Side-chain swaps in a minibinder against an Mrr-like N-terminal domain

The target is a bacterial restriction system protein containing an Mrr-like N-terminal domain, and the sequence used may be one domain of it. Its binding site spans helices, strands and loops, and mixes charged and polar side chains with aromatic ones.

Target sequence: MSKFSDRGNIIRQQAKDLVLDFMRNNPACQPNSTGMKLAEIFRECGFDWGDYPKTTSSNQQYWVGAIVQELKSEGKVERVSESGPWRLL

Starting minibinder, 94 residues: SPLSKKEKKRLKKIRAQLRDAFDDLLNIAVSENPSEKVKAKAMALGKRIVDLAKQLNSPEEFQDYIDDLINLLKNVMKVSKADAAKIVEELIKQ

The two are predicted to dock like this:
């Protein structure tokens, strides 16, 4: 595995850890709480890359989705409902 | 200046409503297998986004929001970008 691939894996893990750290420190994200919208979580973590009217939020869906789905697959976060906000498990 | 204080405040409110609607749509777009009920919610959000974007009275801004909507609806509806564009075109006509 290349030096860039190793660095990329570390950066991805750090991004996941930052999202979890934010959620652990946010009352809305606590287990059994109301949850918080994904876009809001990522804006608070500095992972949104632009403001409207620029078309950057559609590109963010892949970046944001990849992180949150990994955390979900690891059993660390959940959705409150099928289309609803996200919270810690 | 070309925009009054009242007009600037109106536009700021519309953009905040657009952000809120797109936040909801992003939540849907990350769903693995959205139900037909969830897809219907996405279509309603799409219509709301179109209607809000029209109120900006800015062709460039409107197109930016429409491009964003197409890219999100593509993933929610599990269709090609071309088919998502046709869906959004129909929403614009309504």
């Amino acid at each position: 595995m290349s030096k860039f691939s190793d660095r990329g894996n570390i950066i991805r893990q750090q991004a996941k850890d930052l999202v979890l750290d934010f959620m652990r420190n946010n009352p809305a994200c606590q287990p059994n709480s109301t949850g918080m919208k994904l876009a809001e979580i990522f804006r608070e973590c500095g992972f949104d890359w632009g403001d409207y009217p620029k078309t950057t939020s559609s590109n963010q869906q892949y970046w944001v989705g990849a992180i949150v789905q990994e955390l979900k697959s690891e059993g660390k976060v959940e959705r409150v409902s099928e289309s609803g906000p996200w919270r810690l498990l | 200046s070309p925009l009054s204080k009242k007009e600037k405040k109106r536009l700021k409110k519309i953009r905040a409503q657009l952000r809120d609607a797109f936040d909801d749509l992003l939540n849907i777009a990350v769903s693995e297998n959205p139900s037909e009920k969830v897809k219907a919610k996405a279509m309603a959000l799409g219509k709301r986004i179109v209607d809000l974007a029209k109120q900006l009275n800015s062709p460039e801004e409107f197109q930016d929001y429409i491009d964003d909507l197409i890219n999100l609806l593509k993933n929610v509806m599990k269709v090609s970008k071309a088919d998502a564009a046709k869906i959004v075109e129909e929403l614009i006509k309504q």

Binder helix 1 lies against target Lys37, Leu38, Ala39 and Arg43. The following loop and helix 2 meet target Arg79, Glu82 and Ser83, while helix 3 runs past target Pro53, Ser58, Gln61 and Tyr62. Each mutant is compared with the parent sequence, meaning the best design up to that point. All structures and binding outcomes here are computed predictions, not measurements.

If N27A is introduced into the binder, binding is predicted to weaken. In helix 1, Asn27 hydrogen-bonds to the backbone of target Leu38 and Gly84, and its own backbone bonds to target Arg79. The mutant cannot be placed reliably, but a methyl group cannot make those side-chain bonds, which probably explains the loss.

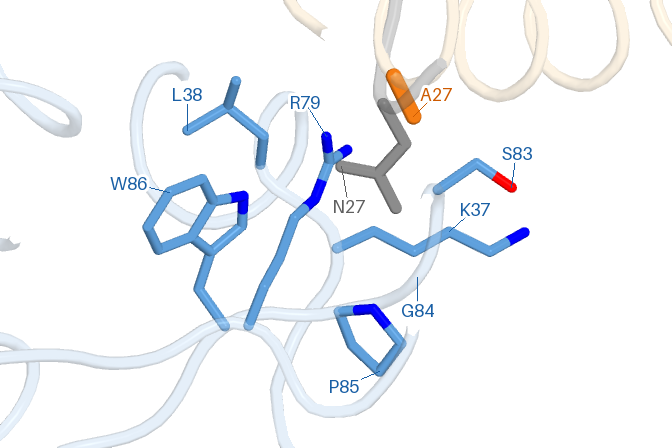
N27A near target Lys37, Leu38, Arg79 and Gly84, with the old side chain gray, the new one orange and target residues blue. These views use one predicted model apiece and draw its polar contacts as dashes; the description keeps to bonds found in a majority of the models.

The sequence containing S31N is predicted to bind with about unchanged tightness. In the loop after helix 1, Ser31 hydrogen-bonds to target Arg79, whereas asparagine bonds to the backbone of target Glu82. This looks like an even trade of polar contacts, and the parent sequence stays.

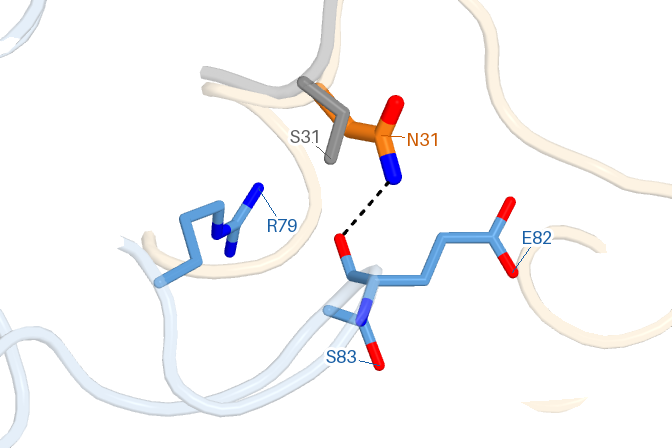
S31N beside target Arg79, Glu82 and Ser83.

After V38Y, the binder is expected to hold the target more loosely than the parent sequence does. Val38, in helix 2, rests against target Glu82 and Ser83. No dependable arrangement emerges for the mutant; its large ring may not fit beside this target loop.

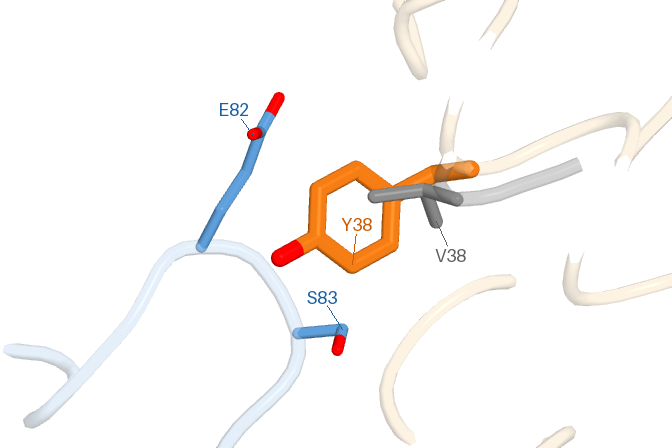
V38Y with target Glu82 and Ser83.

The N27D mutant is a keeper, with better predicted binding. Aspartate retains the hydrogen bond to the backbone of target Leu38, gives up the one to Gly84, and now lies against Lys37. It has nearly the shape of asparagine, so the gain plausibly comes from placing a negative charge beside the target lysine without adding bulk. This mutant becomes the parent sequence.

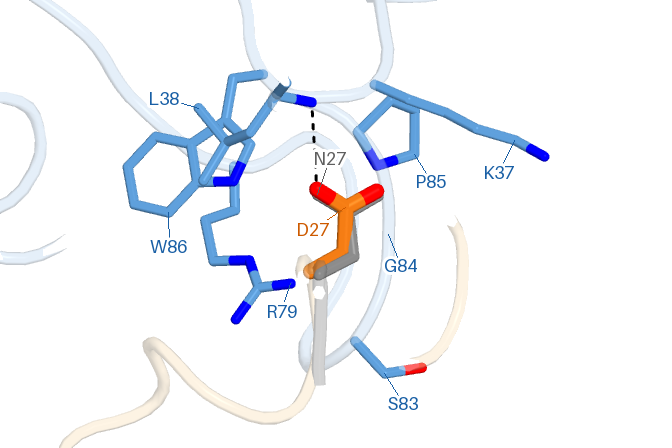
N27D among target Lys37, Leu38, Arg79 and Gly84.

If D64W is introduced, modelled binding improves. Asp64, in helix 3, only grazes target Lys54 and Thr55, whereas tryptophan packs against Tyr52 and Pro53, whose rings offer a good surface for a broad aromatic side chain. Binder Tyr65 and Asp68 also gain contact with target Tyr52, although binder Asp20 loses its salt bridge to target Lys37. The swap is carried forward.

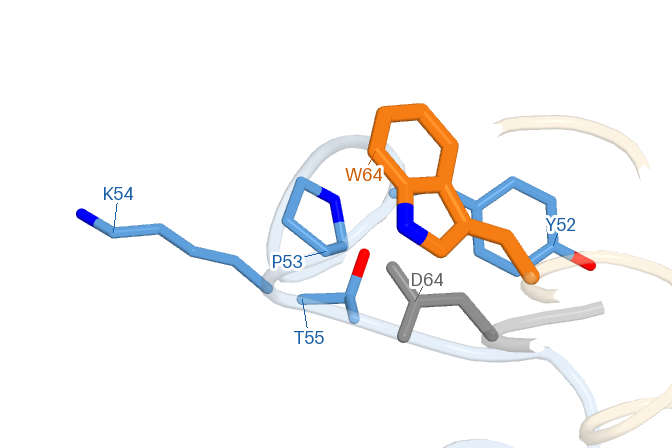
D64W alongside target Tyr52, Pro53, Lys54 and Thr55.

The sequence containing E32R binds about as tightly as before in the prediction, and is not retained. Either side chain at this loop position merely brushes target Gln69, which may be why reversing the charge matters little. A hydrogen bond from binder Asn75 to target Tyr62 appears without evident benefit.

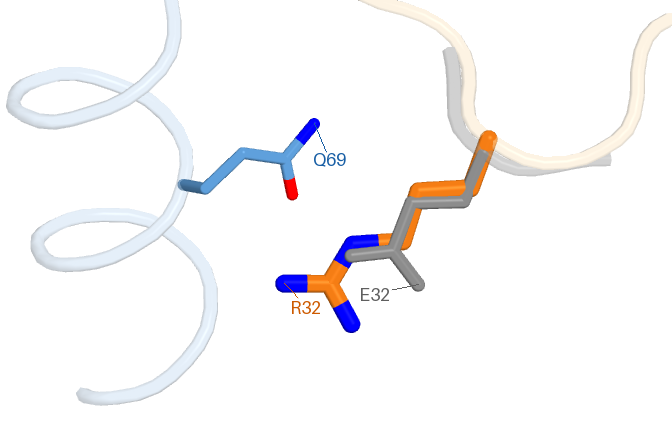
E32R next to target Gln69.

After D27E, the binder is predicted to hold on more loosely than the parent sequence does. Glutamate keeps the contacts with target Lys37 and Leu38, and adds a salt bridge to Arg79 and a hydrogen bond to Trp86. However, binder Leu26 loses its packing against target Ala39, as does binder Ile28 against target Ser83. The longer side chain may nudge helix 1 out of position.

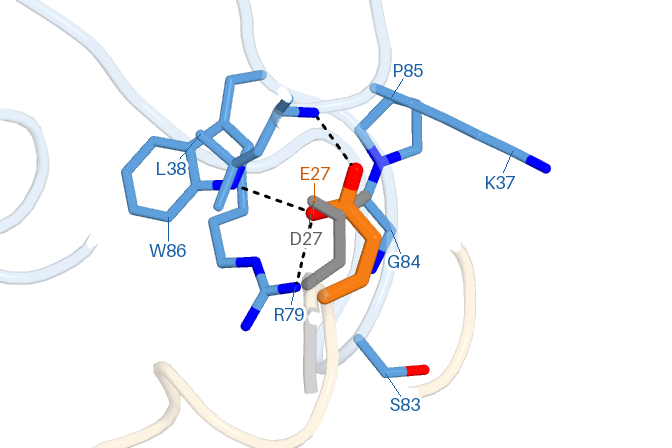
D27E among target Lys37, Leu38, Arg79 and Trp86.

The N71E mutant brings no predicted gain or loss, and is set aside. Asn71, in helix 3, touches target Ser58; glutamate does too, and also packs against and hydrogen-bonds to Tyr62. Meanwhile binder Leu26 exchanges target Ala39 for Gln60. The added bond may only repay the cost of drawing a carboxylate out of water.

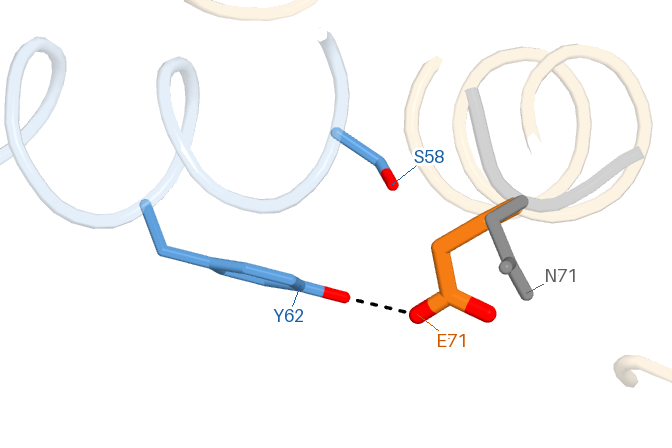
N71E with target Ser58 and Tyr62.

If V38A is introduced, binding is expected to stay about the same. Alanine still rests on target Glu82, although binder Lys41 loses its hydrogen bond to target Ser83. Valine stays, but its extra methyl groups seem to add little, and the position appears to tolerate trimming better than added bulk.

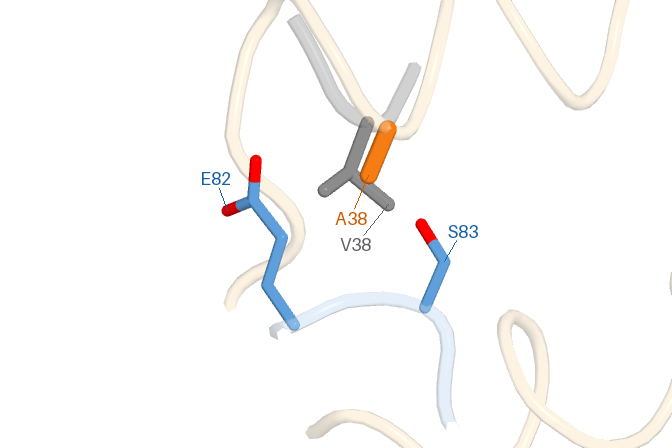
V38A beside target Glu82 and Ser83.

The sequence containing S31N, now alongside N27D and D64W, is predicted to bind more tightly. Here Ser31 makes only marginal contact with target Arg79, while asparagine packs against it and hydrogen-bonds to the backbone of Glu82. Binder Val30 gains packing with target Trp86, and binder Asn75 a hydrogen bond to target Tyr62. Unlike in the starting design, serine has no hydrogen bond to the target to give up, which may explain the different result. The swap joins the parent sequence.

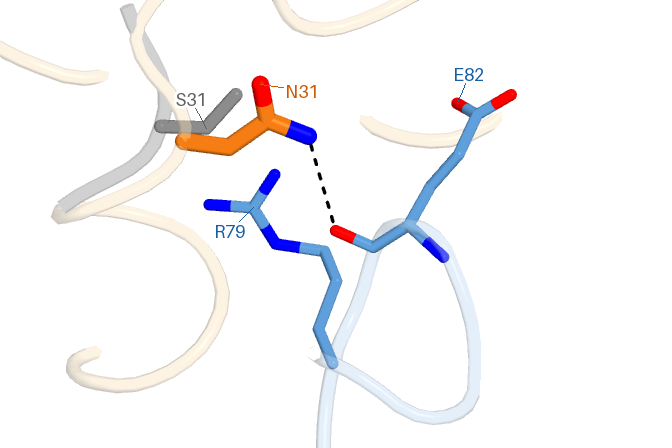
S31N with target Arg79 and Glu82.

After D68L, the modelled binder grips the target more loosely than the parent sequence does. From helix 3, Asp68 hydrogen-bonds to the side chains of target Tyr52 and Ser58 and to the backbone of Ser57 and Ser58. Leucine only leans on Ser57, and binder Tyr65 and Leu72 lose packing nearby. A hydrocarbon probably leaves these target hydroxyl and backbone groups without a partner.

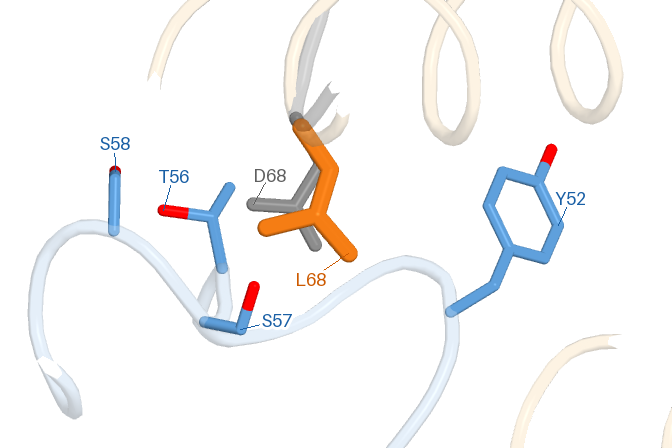
D68L among target Tyr52, Thr56, Ser57 and Ser58.

The D27Y mutant is dropped, with far worse predicted binding. Asp27 sits against target Lys37 and Gly84 and bonds to the backbone of Leu38. With tyrosine, the binder's placement is uncertain. A bulky, neutral ring presumably cannot stand in for a short carboxylate in this space.

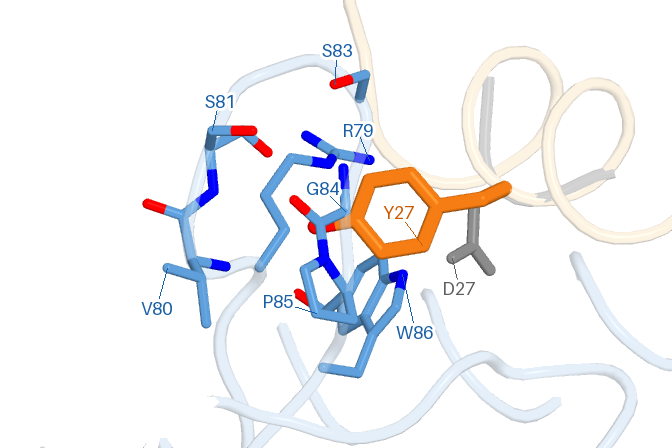
D27Y, with the mutant laid onto the earlier design's pose, near target Arg79, Gly84, Pro85 and Trp86.

If W64L is introduced, computed binding weakens. Tryptophan covers target Tyr52 and Pro53, whereas leucine scarcely reaches Pro53. Binder Asn75 also loses packing against target Gln61, and a new salt bridge from binder Arg19 to target Asp51 does not make up the difference. Hydrophobic character alone seems insufficient here.

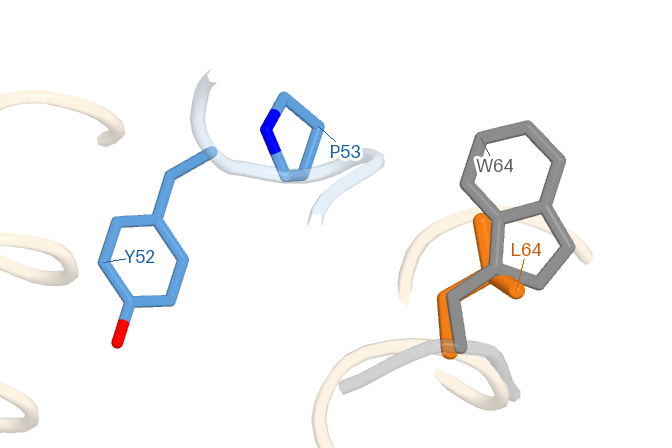
W64L beside target Tyr52 and Pro53.

The sequence containing S35N is predicted to bind far more loosely. Ser35, in the loop before helix 2, hydrogen-bonds to target Glu82, which asparagine hardly contacts. The bond from binder Asn75 to target Tyr62 also disappears, while binder Arg19 pairs with target Asp51. A short hydroxyl may be just the length to meet the Glu82 carboxylate, though the contacts do not fully explain so large a loss.

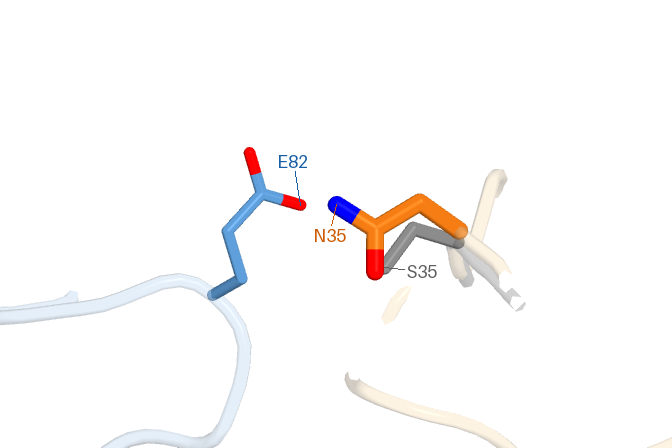
S35N next to target Glu82.

After A29D, the binder is expected to hold on far more loosely than the parent sequence does. Ala29, in helix 1, only skims target Gln61. Aspartate instead forms a salt bridge with target Lys72 and lies against Arg79 and Trp86, while binder Leu26 and Val30 lose their packing against target Ala39 and Leu38, respectively. Such different partners suggest that the binder has shifted, giving up nonpolar packing that new charge pairs cannot replace.

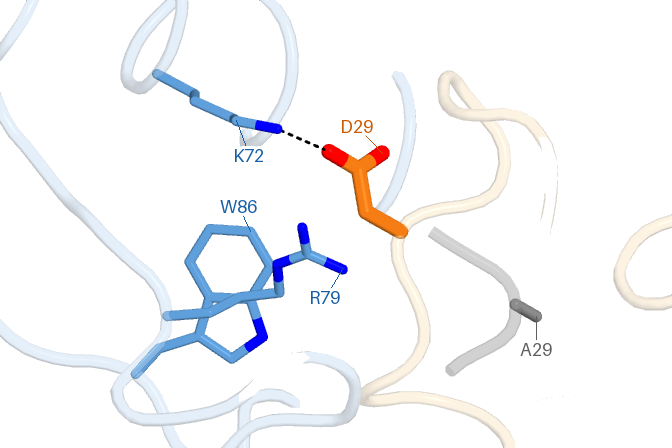
A29D, with the old binder laid onto the new pose, near target Lys72, Arg79 and Trp86.

The W64K mutant is predicted to bind worse and is discarded. Lysine finds no lasting contact to replace the packing of tryptophan against target Tyr52 and Pro53. Binder Asp68 also loses its hydrogen bonds to target Tyr52 and the Ser57 backbone, although binder Asn71 and Lys74 gain bonds to target Gln61 and Tyr62. Tryptophan may therefore help seat its neighbours in helix 3.

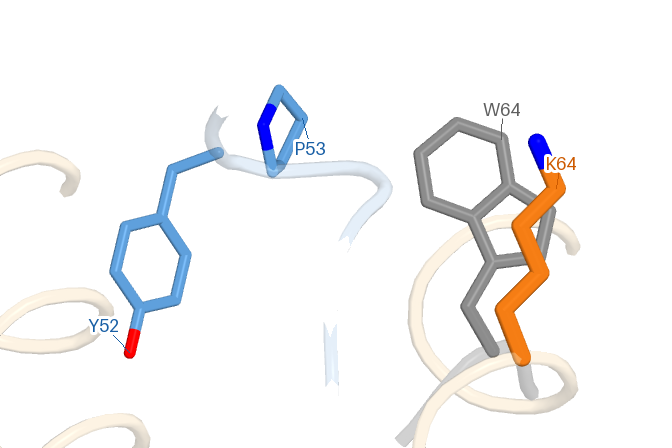
W64K with target Tyr52 and Pro53.

If D27E is introduced into the parent sequence that now carries Asn31, predicted binding weakens sharply. Glutamate again keeps target Lys37 and Leu38 as partners and bonds to Trp86, but lacks the packing of aspartate against Gly84. Binder Leu26 and Ile28 again lose contact with target Ala39 and Ser83. The repetition supports the inference that an extra methylene disturbs the fit of helix 1.

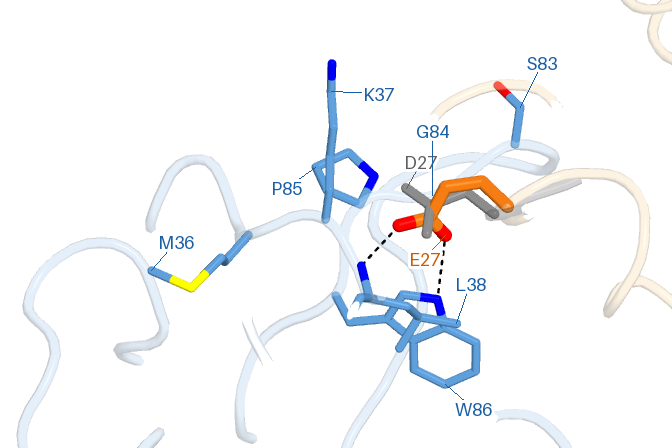
D27E among target Lys37, Leu38, Gly84 and Trp86.

The sequence containing D23N binds far more loosely in the prediction. Asp23, in helix 1, rests on target Ala39 and forms a salt bridge with Arg43, despite the like charge of Glu40 nearby. The mutant yields no trustworthy structure of the complex. Because asparagine is similar in size but neutral, the charge is probably what matters.

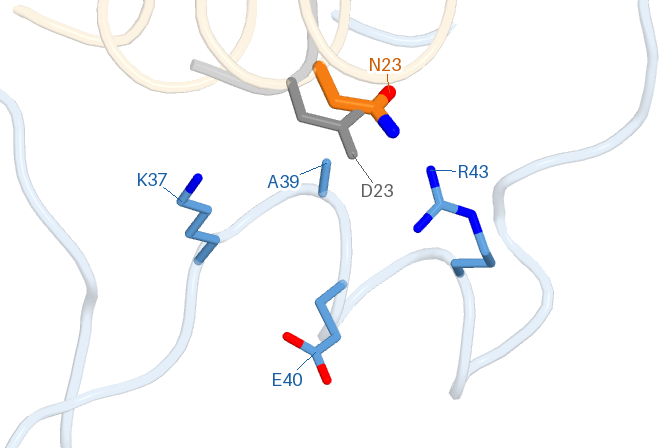
D23N near target Lys37, Ala39, Glu40 and Arg43.

After W64I, the binder is predicted to hold the target more loosely than the parent sequence does. Like tryptophan, isoleucine contacts both target Tyr52 and Pro53, although binder Asn75 loses packing against target Gln61. Reaching the same residues is apparently not enough: a smaller, branched side chain probably cannot match the flat surface of an indole ring.

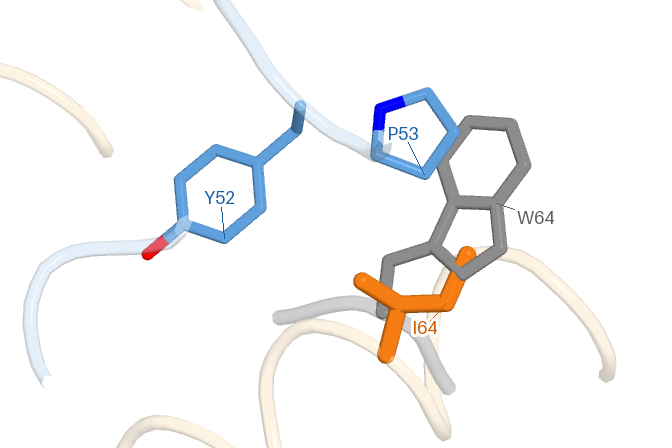
W64I alongside target Tyr52 and Pro53.

The best design overall carries N27D, S31N and D64W. It is predicted to bind far better than the starting design, and its interface is modelled with confidence.

Final sequence: SPLSKKEKKRLKKIRAQLRDAFDDLLDIAVNENPSEKVKAKAMALGKRIVDLAKQLNSPEEFQWYIDDLINLLKNVMKVSKADAAKIVEELIKQ

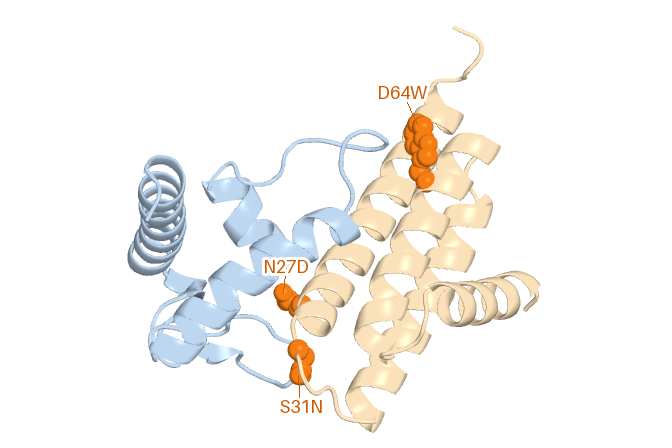
The whole final complex, with the target pale blue, the binder pale orange and the side chains changed by N27D, S31N and D64W as orange spheres.

The predictions favor a binder whose helix 1 presents short acidic side chains to the target's basic residues. Binder Asp23 pairs with target Arg43, and binder Asp27 sits beside target Lys37 while bonding to the Leu38 backbone. Asparagine does less well at both positions, and glutamate or tyrosine at 27 is costly. The neighbouring packing of binder Leu26, Ile28 and Val30 appears worth preserving, though these residues are not themselves swapped, and alanine is much preferred to aspartate at 29.

Around target Arg79 and Glu82, the models favor small polar groups on the binder, with asparagine at 31 once Asp27 and Trp64 are present, and serine at 35. Binder position 38 accepts valine or alanine but not tyrosine, while 32 and 71 tolerate the charge changes tried.

On helix 3, predicted binding is best with tryptophan at 64, against target Tyr52 and Pro53, and aspartate at 68, bonded to target Tyr52, Ser57 and Ser58. The predictions argue against aliphatic or charged replacements for that tryptophan, against a nonpolar residue at 68, and against gaining polar contacts at the expense of the overall fit of helix 1.